The target is an acyltransferase from Vibrio, or possibly one domain of it.

Target sequence: MNIHKIKSLITLKLFNKLRFKSTAKVNISPFAKLRGCRIQIQGKNNTLTIEANTYLKNTCIEIVGNNCQVHIGHHVHIGDDCYLSAREAGTILSIGNHTCLSRNVKLMTSDGHDILKDGVRINQAKSIKVGQSVWITDNVTVLKGVTVGDGAILGINSTVTKSVGEKEVAVGNPAKIVTDNIEWKASLTY

Starting nanobody, numbered sequentially along the chain: EVQLVESGGGLVQPGGSLRLSCAASGVTFIVLVMGWFRQAPGKGREFVATHLDPDDPDRTNYADSVKGRFTISRDNAGNSVYLQMNSLRAEDTAVYYCLFQARGPDTWGDAKNYWGQGTQVTVSS

All structures and binding effects described here are computed, and none has been measured.

## Isoleucine at 107

What does p.Thr107Ile do to CDR3, where the binder's threonine has a backbone hydrogen bond with the target's Ser127? Predicted binding is essentially unchanged. Isoleucine gives up that bond and leans against the target's Ile92, while the binder's Ala111 loses touch with Gln124. The gain and losses may cancel, and the starting sequence remains the working design.

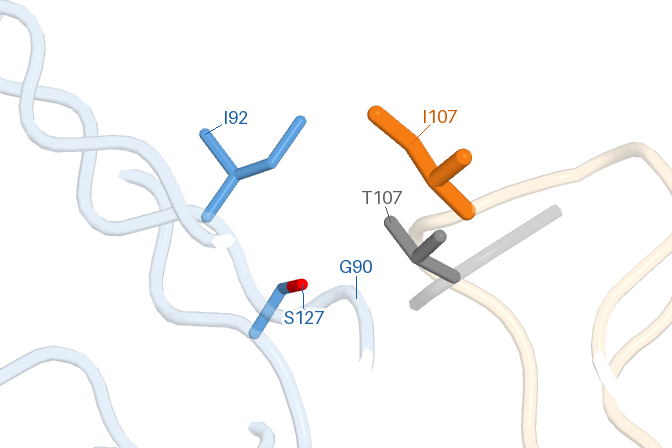
The p.Thr107Ile substitution near Gly90, Ile92 and Ser127, with the old side chain gray, the new one orange and target residues blue. These views use one predicted model apiece and draw its polar contacts as dashes; the text counts only contacts that most of the models share.

## Lysine at 54

The binder's Pro54, in CDR2, only grazes the target's Ala89, so how does p.Pro54Lys fare? Predicted binding is weaker, and the substitution is dropped. The mutant has no reliable placement on the target. So light a contact explains little, but proline restricts the backbone and may be holding the loop in shape.

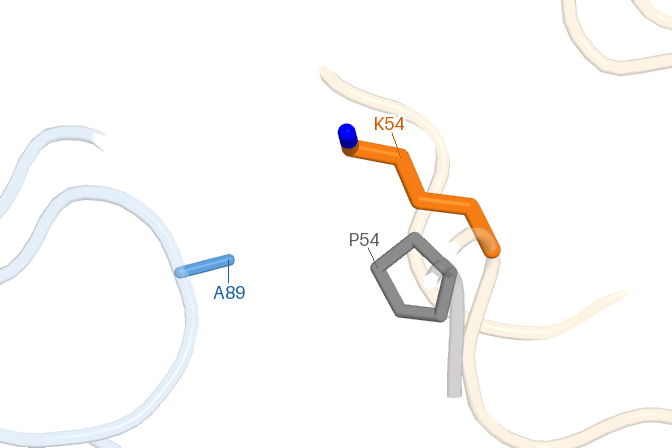
Position 54 in p.Pro54Lys, beside the target's Ala89.

## Histidine at 103, tyrosine at 110

In CDR3, Arg103 hydrogen-bonds to the target's backbone at Ala89 and Ala125, and Asp110 forms a salt bridge with the target's Lys126. What follows from p.Arg103His + p.Asp110Tyr? Predicted binding is greatly reduced, so neither is kept. No dependable complex emerges. Histidine lacks arginine's reach and tyrosine lacks aspartate's charge, and either could be responsible.

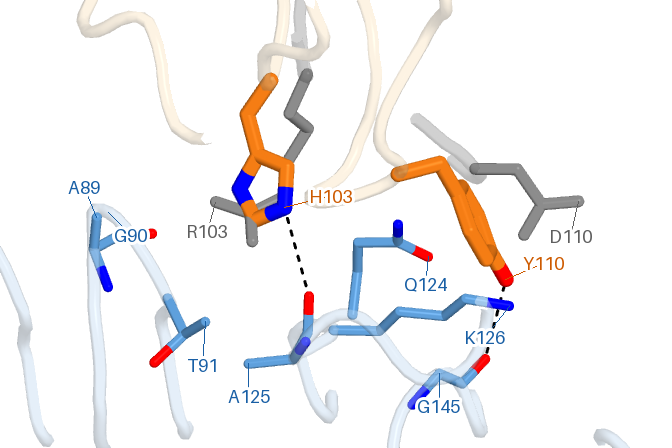
The p.Arg103His + p.Asp110Tyr sites, with target residues including Ala89, Ala125 and Lys126.

## Asparagine at 103, aspartate at 109

How about p.Arg103Asn + p.Gly109Asp, which changes the same backbone-binding arginine along with a CDR3 glycine that has no steady target contact? The pair is computed to be unfavorable and is set aside. The binder's position becomes uncertain. Asparagine is probably too short to span the target's Ala89 and Ala125, though this mutant alone cannot separate the two substitutions.

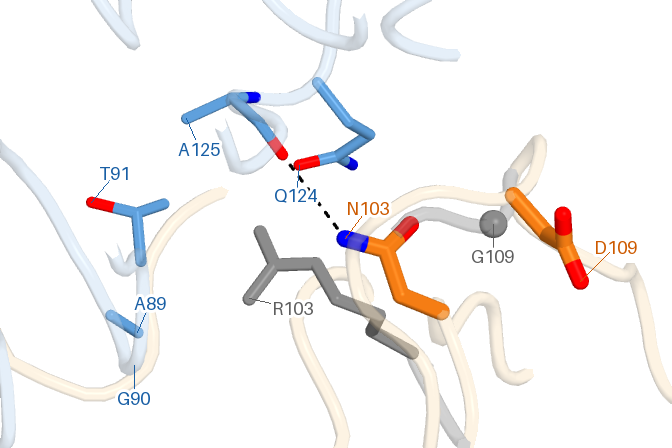
A view of p.Arg103Asn + p.Gly109Asp with the target's Ala89 to Thr91, Gln124 and Ala125.

## Aspartate at 109

What does p.Gly109Asp do by itself, at a binder position with no lasting contact? Predicted binding is stronger, and this becomes the working design. Asp109 just brushes the target's Lys126. The binder's Thr107 now pairs backbone to backbone with Ser127, while Ala111 leaves Gln124. Replacing glycine may steady the loop, and a negative charge suits a nearby lysine. The result also points to the loss of Arg103 as the previous mutant's problem.

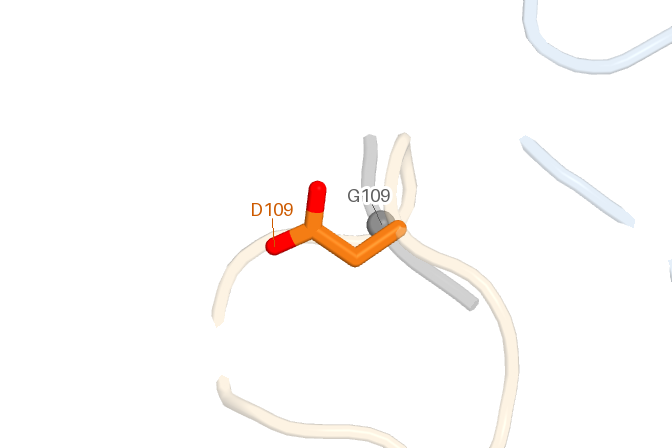
The p.Gly109Asp substitution, with no target residue close enough to be drawn.

## Threonine at 55, tryptophan at 107

Asp55 in CDR2 hydrogen-bonds to the target's Asn66, and Thr107 bonds to its Ser127, including through the backbone. What happens with p.Asp55Thr + p.Thr107Trp? Predicted binding is much weaker, and the working design stands. The mutant cannot be placed with confidence. Threonine may fail to reach Asn66, or tryptophan may crowd the space near Ile92.

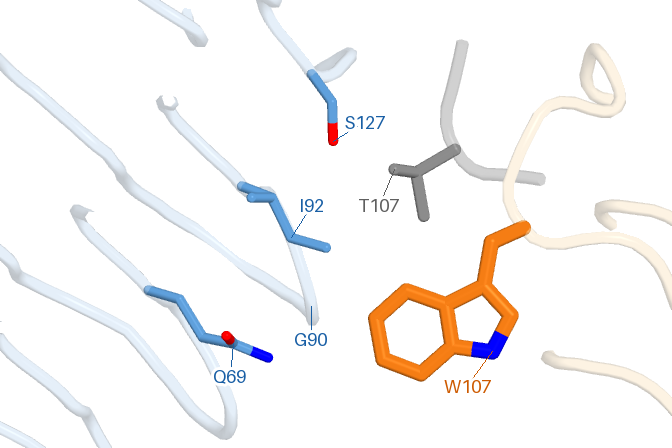
The p.Thr107Trp substitution laid onto the earlier design's pose, near the target's Gln69, Gly90, Ile92 and Ser127.

## Glutamate at 110

The binder's Asp110 pairs with the target's Lys126, so does the extra methylene of p.Asp110Glu matter? Predicted binding stays about the same, and aspartate is retained. Glutamate keeps the salt bridge, although the binder's Thr107 loses its backbone pairing with Ser127. A flexible lysine can presumably meet an acid of either length.

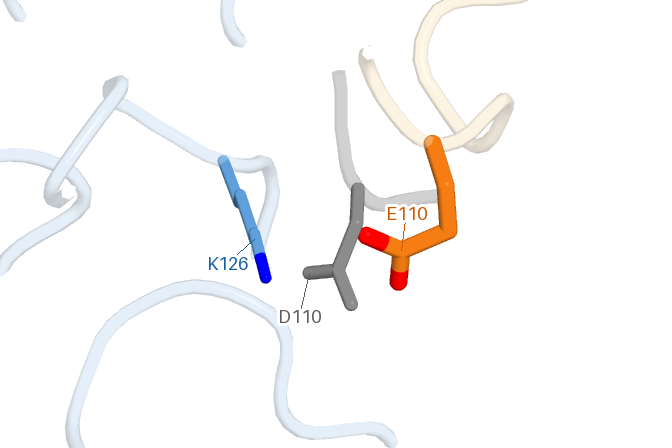
The p.Asp110Glu substitution beside the target's Lys126.

## Valine at 52, serine at 110

Leu52 in CDR2 rests against the target's Leu116, and Asp110 holds the bridge to Lys126. Where does p.Leu52Val + p.Asp110Ser lead? It is computed to be strongly unfavorable and is discarded. There is no trustworthy bound arrangement. Serine cannot form a salt bridge and valine may fall short of Leu116, but their separate costs are unknown.

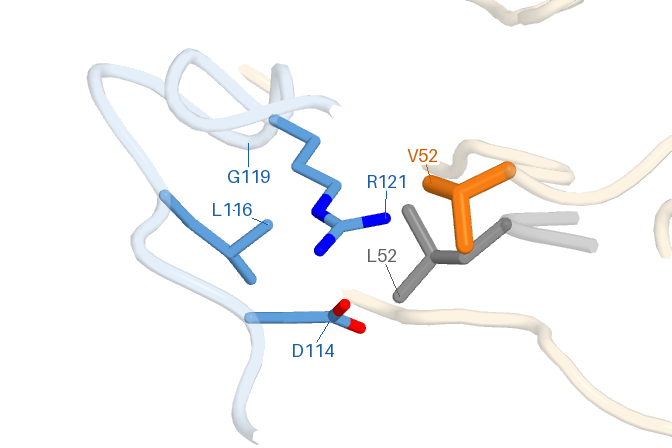
The p.Leu52Val substitution near the target's Asp114, Leu116, Gly119 and Arg121.

## Serine at 113

Asn113 in CDR3 makes only glancing contact with the target's Val120. What is the effect of p.Asn113Ser? Predicted binding is sharply reduced, so asparagine stays. The mutant finds no well-defined position, which the contacts do not explain. The asparagine may support the fold of CDR3 itself.

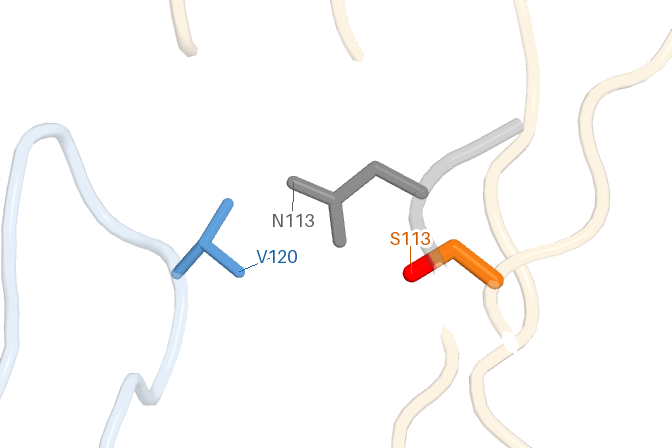
Position 113 in p.Asn113Ser, with the target's Val120.

## Asparagine at 32 and 108

Leu32 in CDR1 lies against the target's Gln124, and Trp108 in CDR3 against its Ser127 and Lys129. How does p.Leu32Asn + p.Trp108Asn compare? Predicted binding is far weaker, and both are left behind. No convincing complex forms in the model. Two largely nonpolar side chains become polar amides at once, which plausibly costs packing at one or both sites.

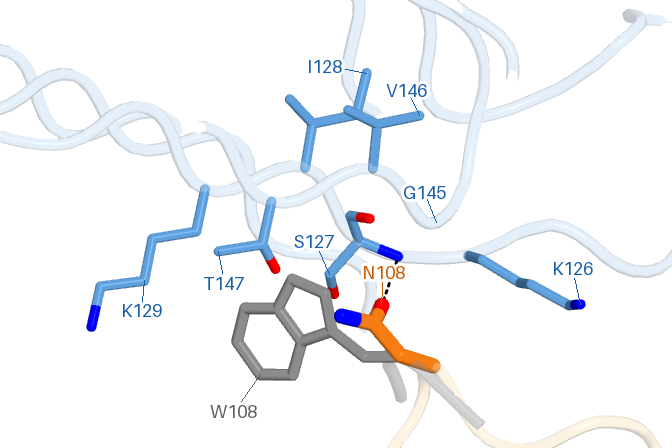
The p.Trp108Asn substitution among the target's Lys126 to Lys129 and Gly145 to Thr147.

## Valine at 107

The binder's Thr107 hydrogen-bonds to the target's Ser127 and also pairs with its backbone. What does p.Thr107Val do, swapping a hydroxyl for a methyl? Predicted binding is reduced, and threonine stays. Valine touches the target's Ile92 and keeps a backbone hydrogen bond to Ser127, while the binder's Asp55 settles against Asn66. The missing hydroxyl may be the cost. Isoleucine was neutral earlier, perhaps because its larger side chain compensates better, or because that design still had Gly109.

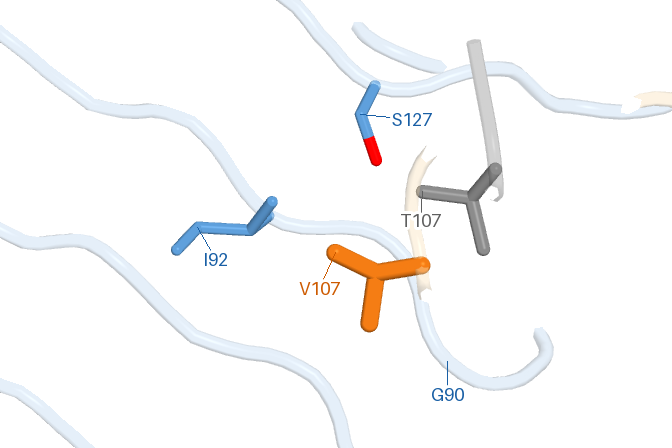
The p.Thr107Val substitution near the target's Gly90, Ile92 and Ser127.

## Threonine at 108

What comes of p.Trp108Thr, at the binder's large ring lying against the target's Ser127 and Lys129? Predicted binding is greatly improved, making this the working design. Thr108 fits against the target's Ser127, Gly145 and Thr147, and the binder's Asp55 gains close contact with Asn66. A compact, branched side chain seems to suit this spot better than a bulky ring. The earlier double asparagine mutant may therefore have suffered from losing Leu32, or from asparagine's different shape at 108.

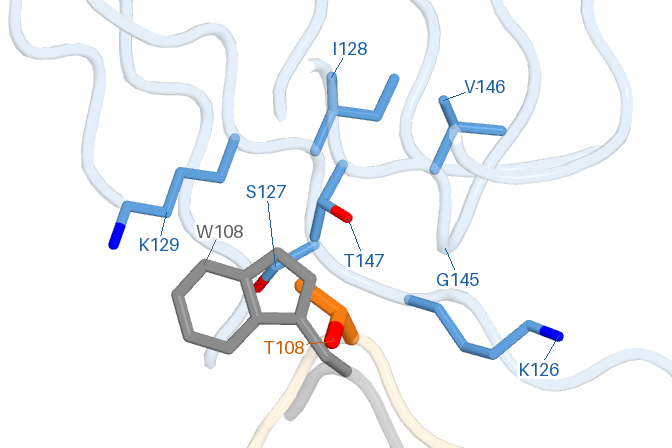
The p.Trp108Thr substitution with target residues including Ser127, Lys129, Gly145 and Thr147.

## Threonine at 33, serine at 101

Val33 in CDR1 only skims the target's Gln124. Gln101 in CDR3 lies against that residue and hydrogen-bonds to it and to the backbone of the target's Arg121. What does p.Val33Thr + p.Gln101Ser bring? The pair is computed to be favorable, and both join the working design.

Thr33 now hydrogen-bonds to Gln124, while Ser101 has no steady target contact. The binder's Leu52 gains contact with Asp114 and Pro54 with Ala89, though Thr50 loses its packing against Gly119. Threonine may take over as Gln124's partner while serine makes room, but neither can be credited alone.

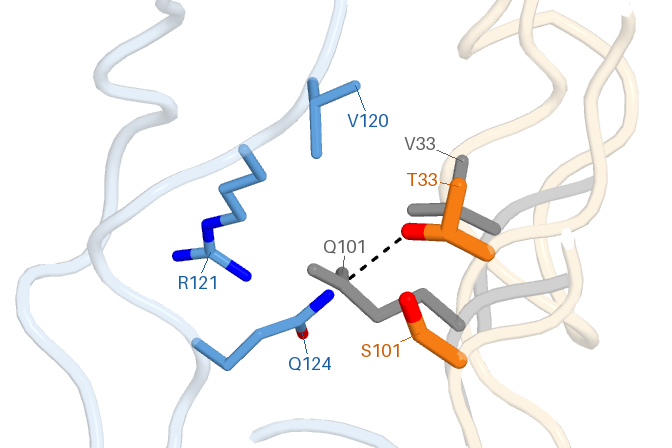
The p.Val33Thr + p.Gln101Ser sites around the target's Val120, Arg121 and Gln124.

## Leucine at 54

With the binder's Pro54 now seated against the target's Ala89, how does p.Pro54Leu perform? Predicted binding is much weaker, so proline remains. Leucine makes no lasting target contact. Since both a charged and a hydrophobic replacement lose ground, proline's rigid ring is probably what matters.

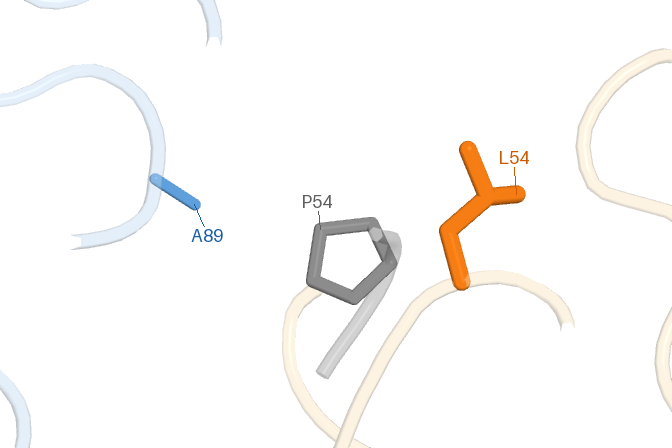
The p.Pro54Leu substitution beside the target's Ala89.

## Leucine at 30

Ile30 in CDR1 also touches the target's Ala89. Does its isomer, introduced by p.Ile30Leu, behave differently? Predicted binding is effectively unchanged, and the working design keeps isoleucine. Leucine makes the same contact, suggesting that this spot accepts either branching pattern.

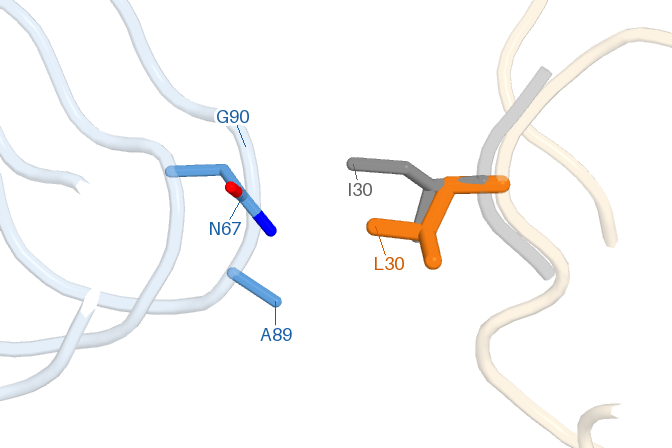
The p.Ile30Leu substitution near the target's Asn67, Ala89 and Gly90.

## Tyrosine at 32 and 52

The binder's Leu32 meets the target's Gln124, and Leu52 meets its Asp114 and Leu116. What about p.Leu32Tyr + p.Leu52Tyr? The pair is computed to be highly unfavorable and is not adopted. Both tyrosines keep the old contacts, with Tyr32 adding a hydrogen bond to the backbone of Ala89 and Tyr52 reaching Arg121. However, the binder's Thr33 loses its bond to Gln124, and Pro54 leaves Ala89. One or both rings may push their neighbors out of position.

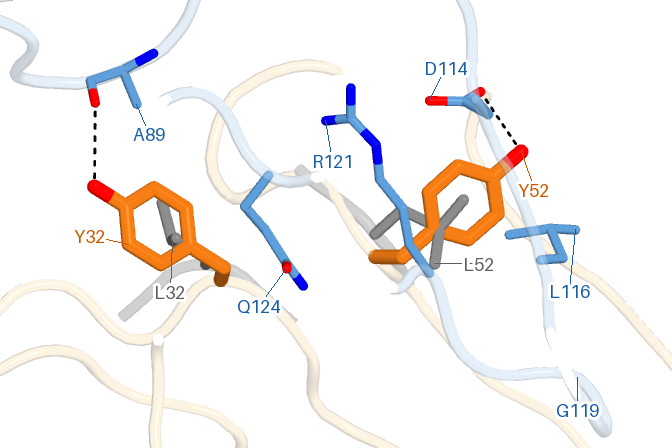
The p.Leu32Tyr + p.Leu52Tyr sites with target residues including Ala89, Asp114, Leu116, Arg121 and Gln124.

## What the target wants

The best design carries p.Val33Thr + p.Gln101Ser + p.Trp108Thr + p.Gly109Asp. Its predicted binding is far stronger than that of the starting nanobody, and its interface is modelled with confidence.

Final sequence: EVQLVESGGGLVQPGGSLRLSCAASGVTFIVLTMGWFRQAPGKGREFVATHLDPDDPDRTNYADSVKGRFTISRDNAGNSVYLQMNSLRAEDTAVYYCLFSARGPDTTDDAKNYWGQGTQVTVSS

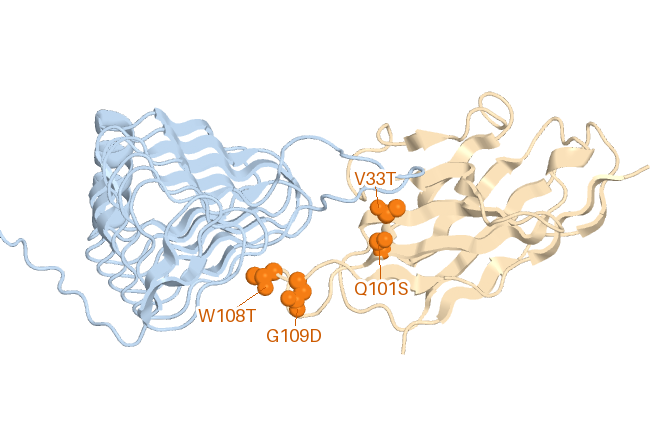
The final complex, with the target pale blue, the binder pale orange and side chains that differ from the start shown as orange spheres.

The predictions favor a binder that follows the target's loop from Asp114 to Ser127 and also touches Ala89. In CDR3, that means arginine at 103 to reach the backbone of Ala89 and Ala125, threonine at 107 to bond with Ser127, and a compact threonine at 108 against Ser127, Lys129 and Gly145. Aspartate is preferred to glycine at 109. Either acid at 110 pairs with Lys126, and the binder's Asp106 pairs with Lys129.

In CDR1 and CDR2, the predictions favor isoleucine or leucine at 30 and proline at 54 against Ala89, Leu32 against Gln124, and Leu52 against Asp114 and Leu116. Thr33, accompanied by Ser101, gives Gln124 a hydrogen-bond partner. The binder's Asp55 bonds to Asn66, while its Phe37, Phe47, Thr50 and Arg59, never varied here, meet the target's Asp114 and Asp118 to Val120.

The predictions argue against replacing Pro54, Arg103 or Asn113, even where the contact looks minor, and against tryptophan at 108 or paired tyrosines at 32 and 52. Both mutants that lost the acid at 110 also fared poorly, though each carried a second substitution. Overall, the modelled interface favors close-fitting side chains and well-placed polar groups over added bulk.